# A nanobody against the helix and strand of TusB

A tyrosine on a helix is the landmark of this site on TusB, a sulfurtransferase complex subunit from Photobacterium. Beside it lie a largely hydrophobic helical face and a strand with backbone available for hydrogen bonding. Every structure and ranking here was computed as an estimate of interface quality, and none was checked by experiment.

Target sequence: MLHIFTRSPFQSQAFSDAAAIISKNDSILLIQDAVIAATVEKSPIFQFHDAGVKIYLLAEDIVARGLQGKLRVDVNVVDYKGFVGLTVDNEAQMKWA

Starting nanobody: QVQLQESGGGLEQPGGSLRLSCATSGVISGFFFAGWYRQAPGKQRELVATFWSDGTTYYADFVEGRFTISRDNAKNTVYLQMNGLRPEDTAVYYCHANLAIDDTGFYKNYWGQGTQVTVSS

Predicted starting complex, target first:
């Protein structure tokens, strides 16, 4: 399962709500304002990273927000081609608003 | 039942044009992105272009400005305008869409059956 987050951890409880559902075989993709979660200390994504969940970011959304060089977690950065590839590789996606 | 149906493929000469259409049948509650893949005989399927719900577009490098993707939101139909066709564009073109059929937040991949594009040498 691919879990897609679109909102900042400061504006949504989606990461907390997802914690009961996401398993270590799932992947996470951060797009739009959710990319901010990888730039802050004590981010809710650290629990998923520490559990070995694969975490991806859309590069275009990092650039659009001026967050280059501010990532605090070792995550996989993808472009739009990589984004489409992730959705194809996972038969279903949950989009967390 | 949601289905994707391609049309507009065919035979064309180098430098010619074709317009592919992909119509979505059935009731959908959400559209995330749609686009086109192509597969030539003996080759892997490759991404050509995508159109995203926020209007963002992506094109593979080999498109070189020759193709344009667009969507009619009212008709749930995505188009690929293919100009400057070359023999290496010969392939089956598959429509791909990432759609939701209800408000649960789940999205799925849908594929069309493909339409043949042939560009003579």
């Amino acid at each position: 399962m691919l879990h897609i987050f679109t909102r900042s951890p400061f504006q949504s409880q989606a990461f907390s709500d997802a914690a009961a559902i996401i398993s270590k075989n799932d992947s996470i993709l951060l797009i739009q304002d959710a990319v901010i979660a990888a730039t802050v200390e004590k981010s809710p994504i650290f629990q998923f990273h520490d559990a070995g969940v694969k975490i991806y970011l859309l590069a275009e959304d990092i650039v659009a927000r001026g967050l280059q060089g501010k990532l605090r977690v070792d995550v996989n950065v993808v472009d739009y081609k990589g984004f489409v590839g992730l959705t194809v590789d996972n038969e279903a996606q949950m989009k967390w608003a | 039942q949601v289905q994707l149906q391609e049309s507009g493929g065919g035979l064309e000469q180098p430098g010619g044009s074709l317009r592919l259409s992909c119509a979505t049948s059935g009731v959908i509650s959400g559209f995330f992105f749609a686009g086109w893949y192509r597969q030539a005989p003996g080759k892997q399927r490759e991404l050509v272009a995508t159109f995203w719900s926020d209007g963002t577009t992506y094109y593979a490098d080999f498109v070189e400005g020759r193709f344009t993707i667009s969507r009619d939101n009212a008709k749930n139909t995505v188009y690929l305008q293919m100009n400057g066709l070359r023999p290496e564009d010969t392939a089956v073109y598959y429509c791909h869409a990432n759609l939701a059929i209800d408000d649960t937040g789940f999205y799925k991949n849908y594929w069309g059956q493909g339409t043949q594009v042939t560009v003579s040498s």

Residues are numbered sequentially along each chain, without an antibody numbering scheme. At the start, the binder's CDR2 gathered around target Y80, CDR1 reached from the helix toward target I4 and K95, and CDR3 ran along the target strand from Q93 to K95. Each variant was made from the best design so far, called the parent, and compared with it. All edits were to the binder.

## CDR2 at the helix and CDR3 at the strand

Y58H, in CDR2, ranked lower than the starting design. The tyrosine had rested against target Y80 and K81, whereas histidine reached only Y80, and binder framework residue L47 lost touch with target V84. The smaller, more polar ring probably covered this end of the helix less well.

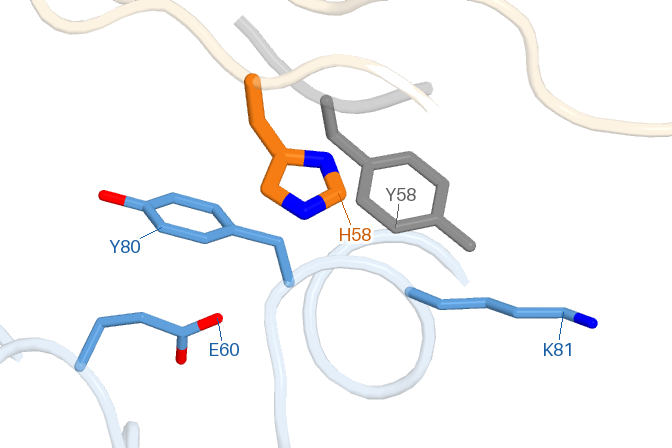
Y58H beside target E60, Y80 and K81, with the old side chain in gray, the new one in orange and target residues in blue. Here and below, any dashes link polar atoms that lie close in one sampled model; only those that persist from model to model count as bonds in the text.

Y107T, in CDR3, scored far below the parent. The tyrosine had lain against target K95 while its backbone hydrogen-bonded to that of target Q93. With threonine, no reliable binding pose emerged. Threonine keeps the same backbone groups, so the ring may have been needed to hold the pairing in place.

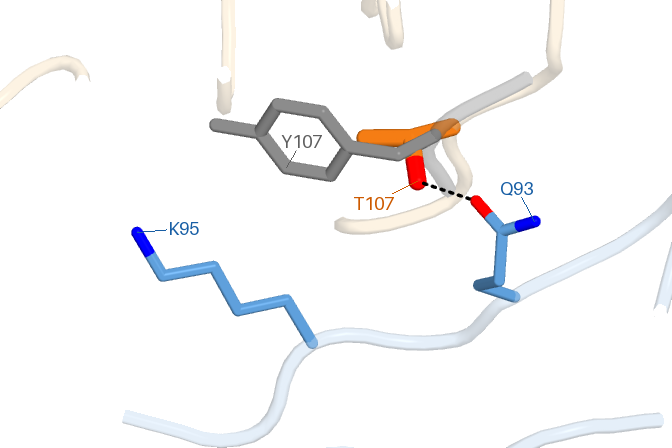
Y107T with target Q93 and K95.

The neighboring CDR3 edit F106Y left the ranking about where it was. Either ring sat against target M1 and M94, and the added hydroxyl brought no evident benefit or penalty. The parent kept its phenylalanine.

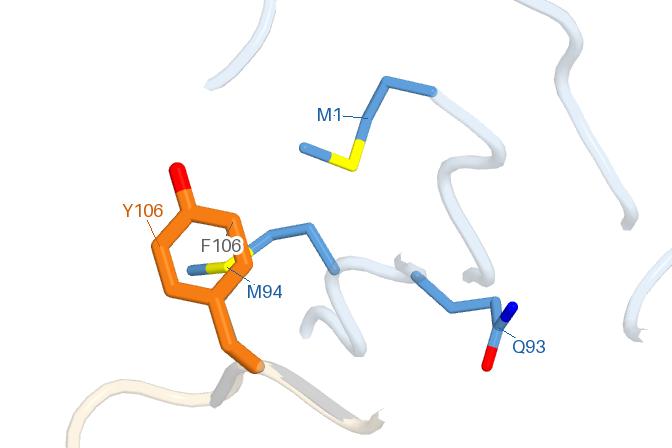
F106Y with target M1, Q93 and M94.

T56K and Y58W, made together in CDR2, ranked higher and became the new parent. Lysine kept the threonine's contact with target Y80 and added a salt bridge to target D61. Tryptophan presented a broader ring to target Y80 and K81, while binder framework residue Y37 left target V84. This variant alone could not show which edit helped.

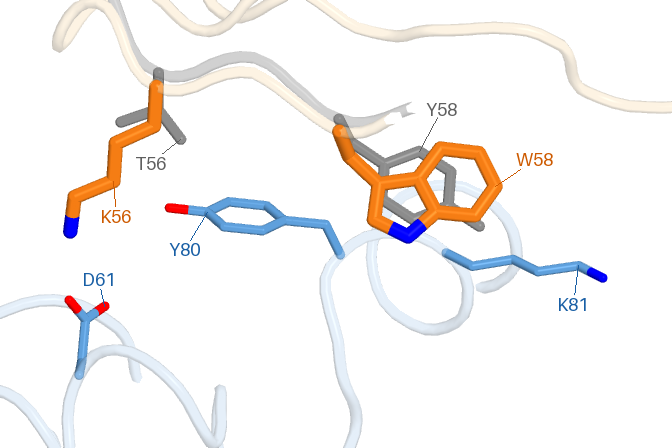
T56K and Y58W with target D61, Y80 and K81.

## The CDR3 loop and the helix edge

A100R, in CDR3, scored above that parent and was carried forward. Neither alanine nor arginine touched the target steadily, so the effect was presumably indirect, perhaps through the shape of the loop. Binder K108 now met target A92, and binder N109 packed against target T87 and gained a hydrogen bond to its side chain. Meanwhile, binder F32 lost target I31, and binder G105 lost its backbone bond to target K95.

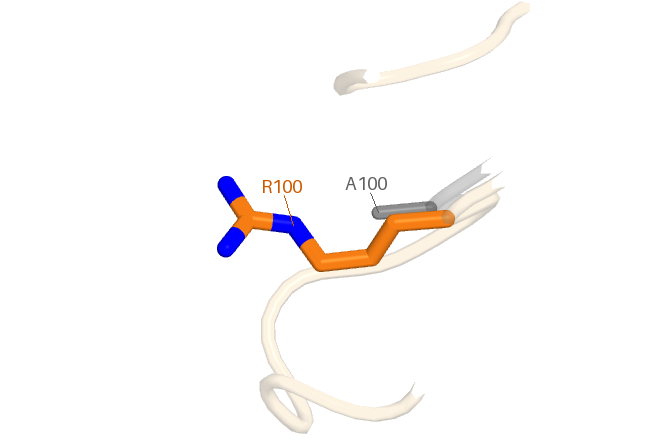
A100R, with no target residue near enough to be drawn.

With K108Q, also in CDR3, the design ranked far lower. Lysine had packed against target A92, but glutamine only grazed A92 and Q93. Binder N109 lost its packing and side-chain bond with target T87, although binder Y37 returned to target V84. The lysine's long aliphatic stem may have helped seat this stretch of the loop.

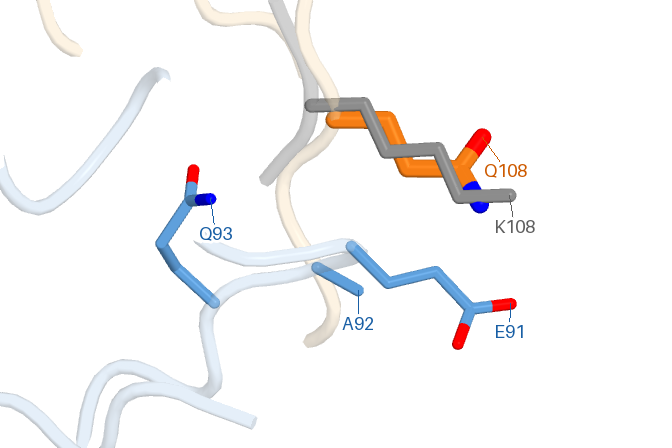
K108Q with target E91, A92 and Q93.

Reverting CDR2 position 58 with W58Y scored below the parent. Tyrosine held target Y80 but not K81, and binder Y37 again regained target V84. This isolated a benefit from the tryptophan, plausibly its larger surface against the helix.

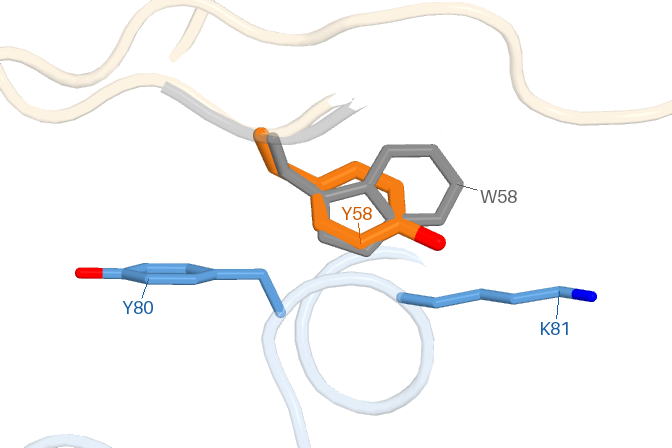
W58Y with target Y80 and K81.

## CDR1 and CDR3 between helix and strand

The CDR1 pair F32Y and F33W ranked far lower. Binder F32 had nestled among target I4, F83 and K95, and binder F33 had covered target V84 and T87. The variant could not be placed on the target with confidence. A hydroxyl in a greasy recess or a bulkier ring on the helix could each have been responsible.

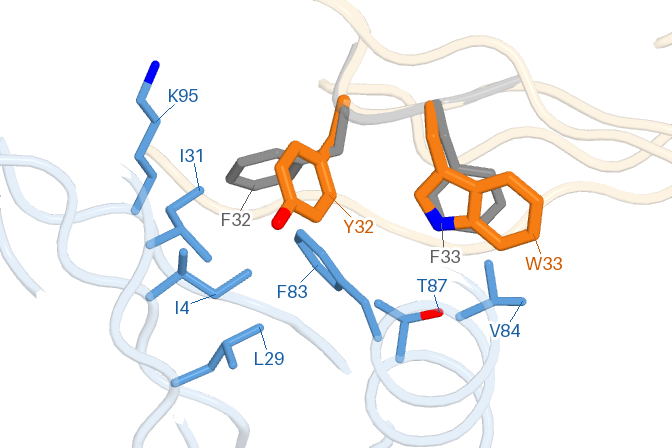
F32Y and F33W laid onto the earlier design's pose, with target I4, I31, F83, V84, T87 and K95.

N98A with F106Y, both in CDR3, also fell far below the parent. No dependable pose remained in which to compare contacts. In the parent, binder N98 had hydrogen-bonded to target Q93, and F106 had lain on target M1 and M94. Since F106Y alone was neutral in an earlier background, removing the asparagine's amide was the likelier cause, though it was never tested separately.

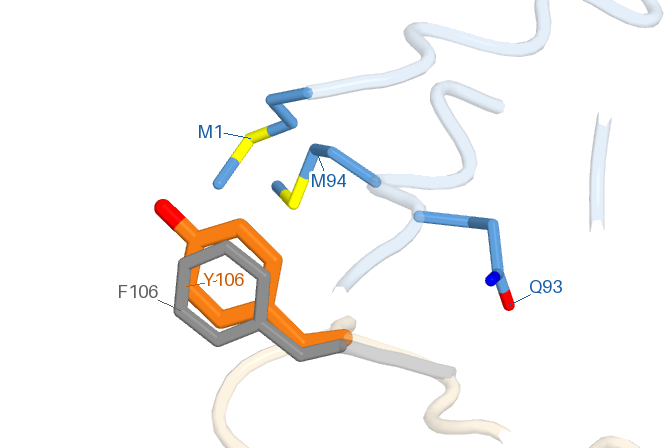
F106Y with target M1, Q93 and M94.

## The flanks of the site and the aromatic center

K56R, in CDR2, ranked far lower. In this parent the lysine's only steady contact was with target Y80. Arginine kept it, hydrogen-bonded to Y80 and formed a salt bridge with target D61, while binder F32 regained target I31. The local contacts therefore did not explain the result. Across the interface, however, binder N109 lost its packing and side-chain bond with target T87, suggesting that the larger group shifted the pose.

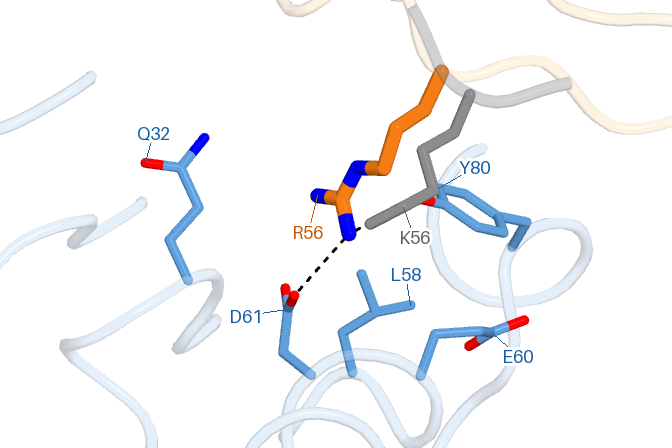
K56R with target Q32, E60, D61 and Y80.

Combining K56T in CDR2 with K108N in CDR3 scored far below the parent. Threonine still touched target Y80, while asparagine exchanged the lysine's packing on target A92 for a hydrogen bond to the backbone of target E91. Binder N109 again loosened its hold on target T87. The resemblance to K108Q pointed toward position 108, without clearing the other edit.

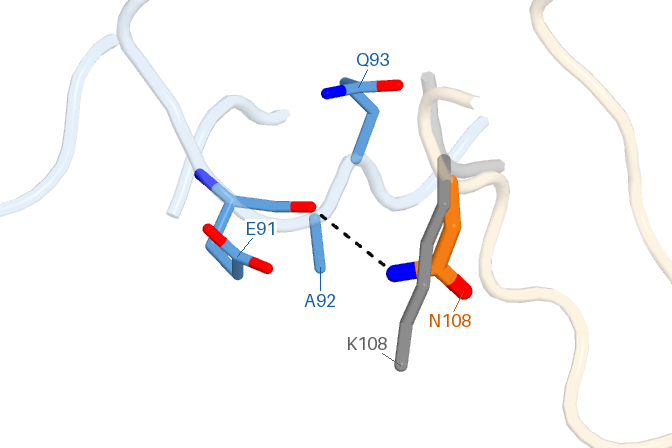
K108N with target E91, A92 and Q93.

F32P, in CDR1, ranked far lower too. Proline made no lasting contact where phenylalanine had met target I4, F83 and K95. Binder F31 took over F83 and K95, and binder H96 reached target V88, but N109 lost its packing and side-chain bond with target T87. Proline both removes the ring and constrains the backbone, and the neighboring phenylalanine was apparently a poor substitute.

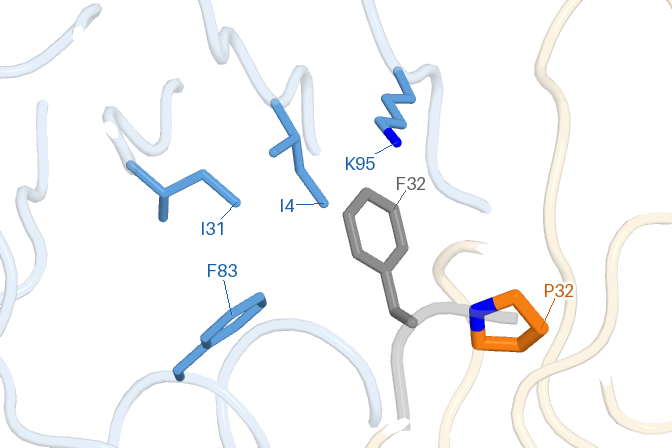
F32P with target I4, I31, F83 and K95.

The CDR2 edit W52M scored far below the parent. Tryptophan had spanned target Y80, F83 and V84, of which methionine retained only Y80. Binder K108 left target A92, and N109 traded its packing and side-chain bond with target T87 for a bond to the backbone of target N90. Binder H96 met target V88. Uncovering the helix without compensation seems to have unsettled the pose.

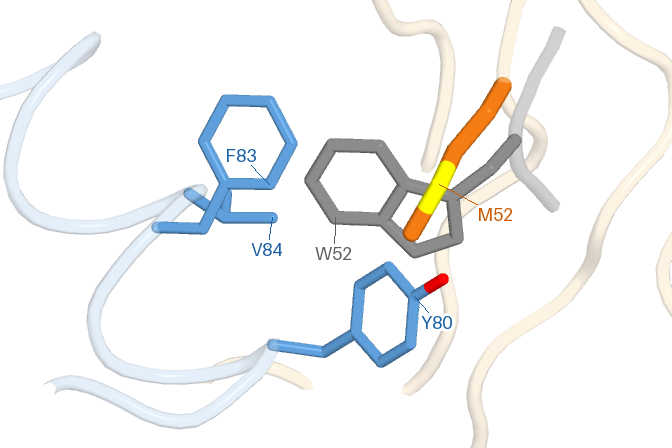
W52M with target Y80, F83 and V84.

W52Q with D54L, both in CDR2, ranked about level with the parent, which was retained. Glutamine hydrogen-bonded to target Y80, and position 54 went from brushing Y80 to brushing target Q32. Binder F33 spread onto target Y80 and F83, and F32 reached target T87. In exchange, binder L47 lost target K81, K108 lost target A92, and N109 lost its bond to the T87 side chain. The new bond and CDR1 packing may have offset the missing tryptophan, though neither edit was tried alone.

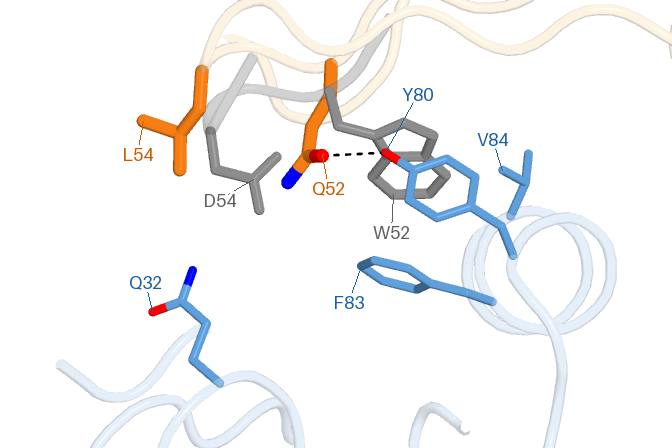
W52Q and D54L with target Q32, Y80, F83 and V84.

## The strand, the helix end and the rim

Y107G, in CDR3, ranked far lower. As with threonine, there was no credible pose, so neither the backbone bond to target Q93 nor the packing on target K95 could be recovered. Both results suggested that this position depended on a large side chain.

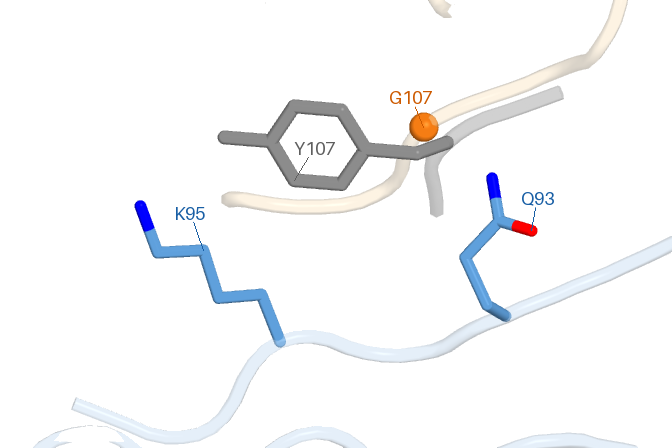
Y107G with target Q93 and K95.

W58Y in CDR2 together with Y107F in CDR3 scored below the parent. Phenylalanine preserved both the backbone bond to target Q93 and the packing on target K95. Tyrosine 58 touched both target Y80 and K81 this time, and binder Y37 regained target V84. W58Y alone had given a similar drop, so the hydroxyl at 107 was probably dispensable. The tryptophan's advantage also seemed to go beyond simply reaching K81.

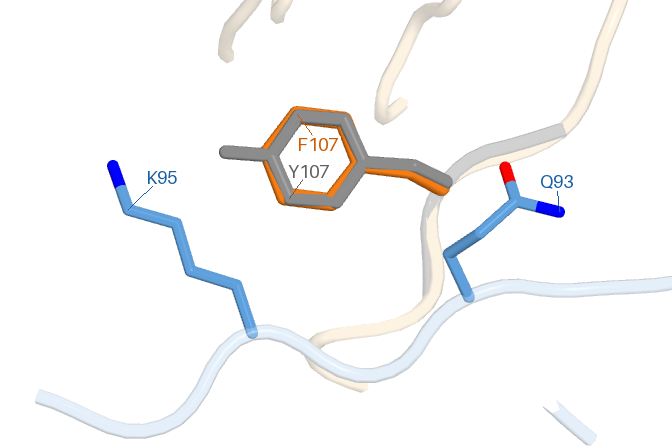
Y107F with target Q93 and K95.

Lengthening a CDR3 side chain with N109Q ranked far lower. Glutamine kept the packing on target T87 and the bond to its backbone, and added packing on target V88 and a hydrogen bond to target Q93. It gave up the bond to the T87 side chain. The shorter asparagine may have had the reach needed to engage backbone and side chain together.

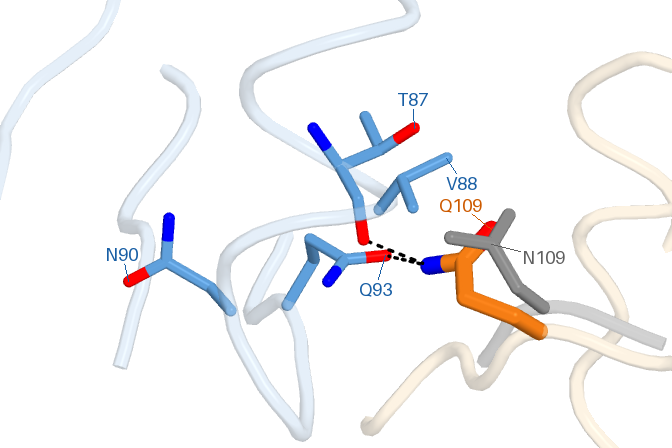
N109Q with target T87, V88, N90 and Q93.

K56A, in CDR2, scored above the parent and was kept. Alanine packed against target Y80 just as lysine had, so the contacts offered no clear explanation. A methyl group may have been enough here, without the cost of restraining a long, charged side chain.

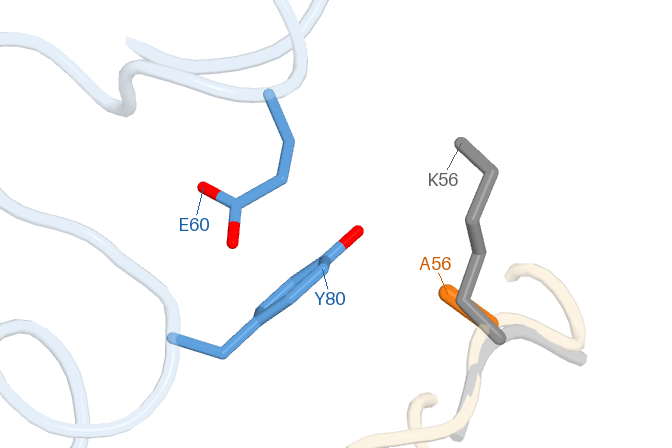
K56A with target E60 and Y80.

## The whole interface

That variant was the best overall. It carried T56A, Y58W and A100R relative to the start, ranked far higher than the starting design, and had a confidently predicted interface.

Final nanobody: QVQLQESGGGLEQPGGSLRLSCATSGVISGFFFAGWYRQAPGKQRELVATFWSDGATWYADFVEGRFTISRDNAKNTVYLQMNGLRPEDTAVYYCHANLRIDDTGFYKNYWGQGTQVTVSS

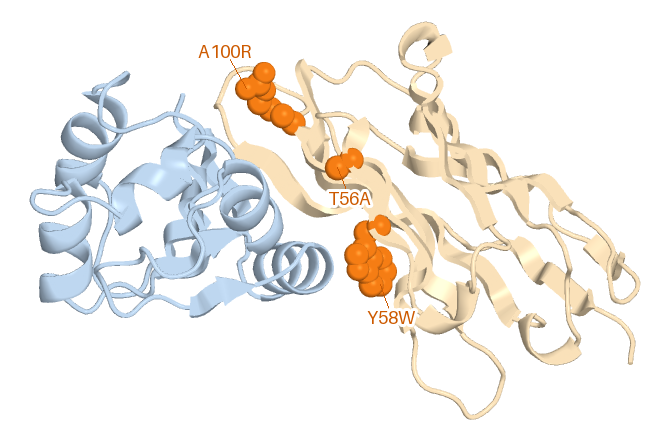
The final complex, with the target in pale blue, the binder in pale orange and the side chains that differ from the start as orange spheres.

On the helix, the predictions favored broad hydrophobic cover: binder W58 over target Y80 and K81, with a small alanine at 56 beside it. Binder F32 lay against target I4, F83 and K95, and F33 against target V84 and T87. Tryptophan suited position 52, although glutamine paired with L54 did about as well.

Along the strand, they favored an aromatic ring at binder 107 against target K95, with its backbone paired to target Q93. Phenylalanine or tyrosine served at 106, and N98 appeared worth keeping for its bond to Q93. They also favored binder K108 on target A92 and N109 on target T87, supported by R100, which made no steady target contact itself.

The predictions argued against small residues at 107, smaller rings at 58, proline at 32, methionine at 52, arginine at 56, glutamine at 108 or 109, and enlarging F32 and F33 together. An extra salt bridge or hydrogen bond was no guarantee of a higher rank, and several variants that gained one scored far lower while losing their fit around target T87.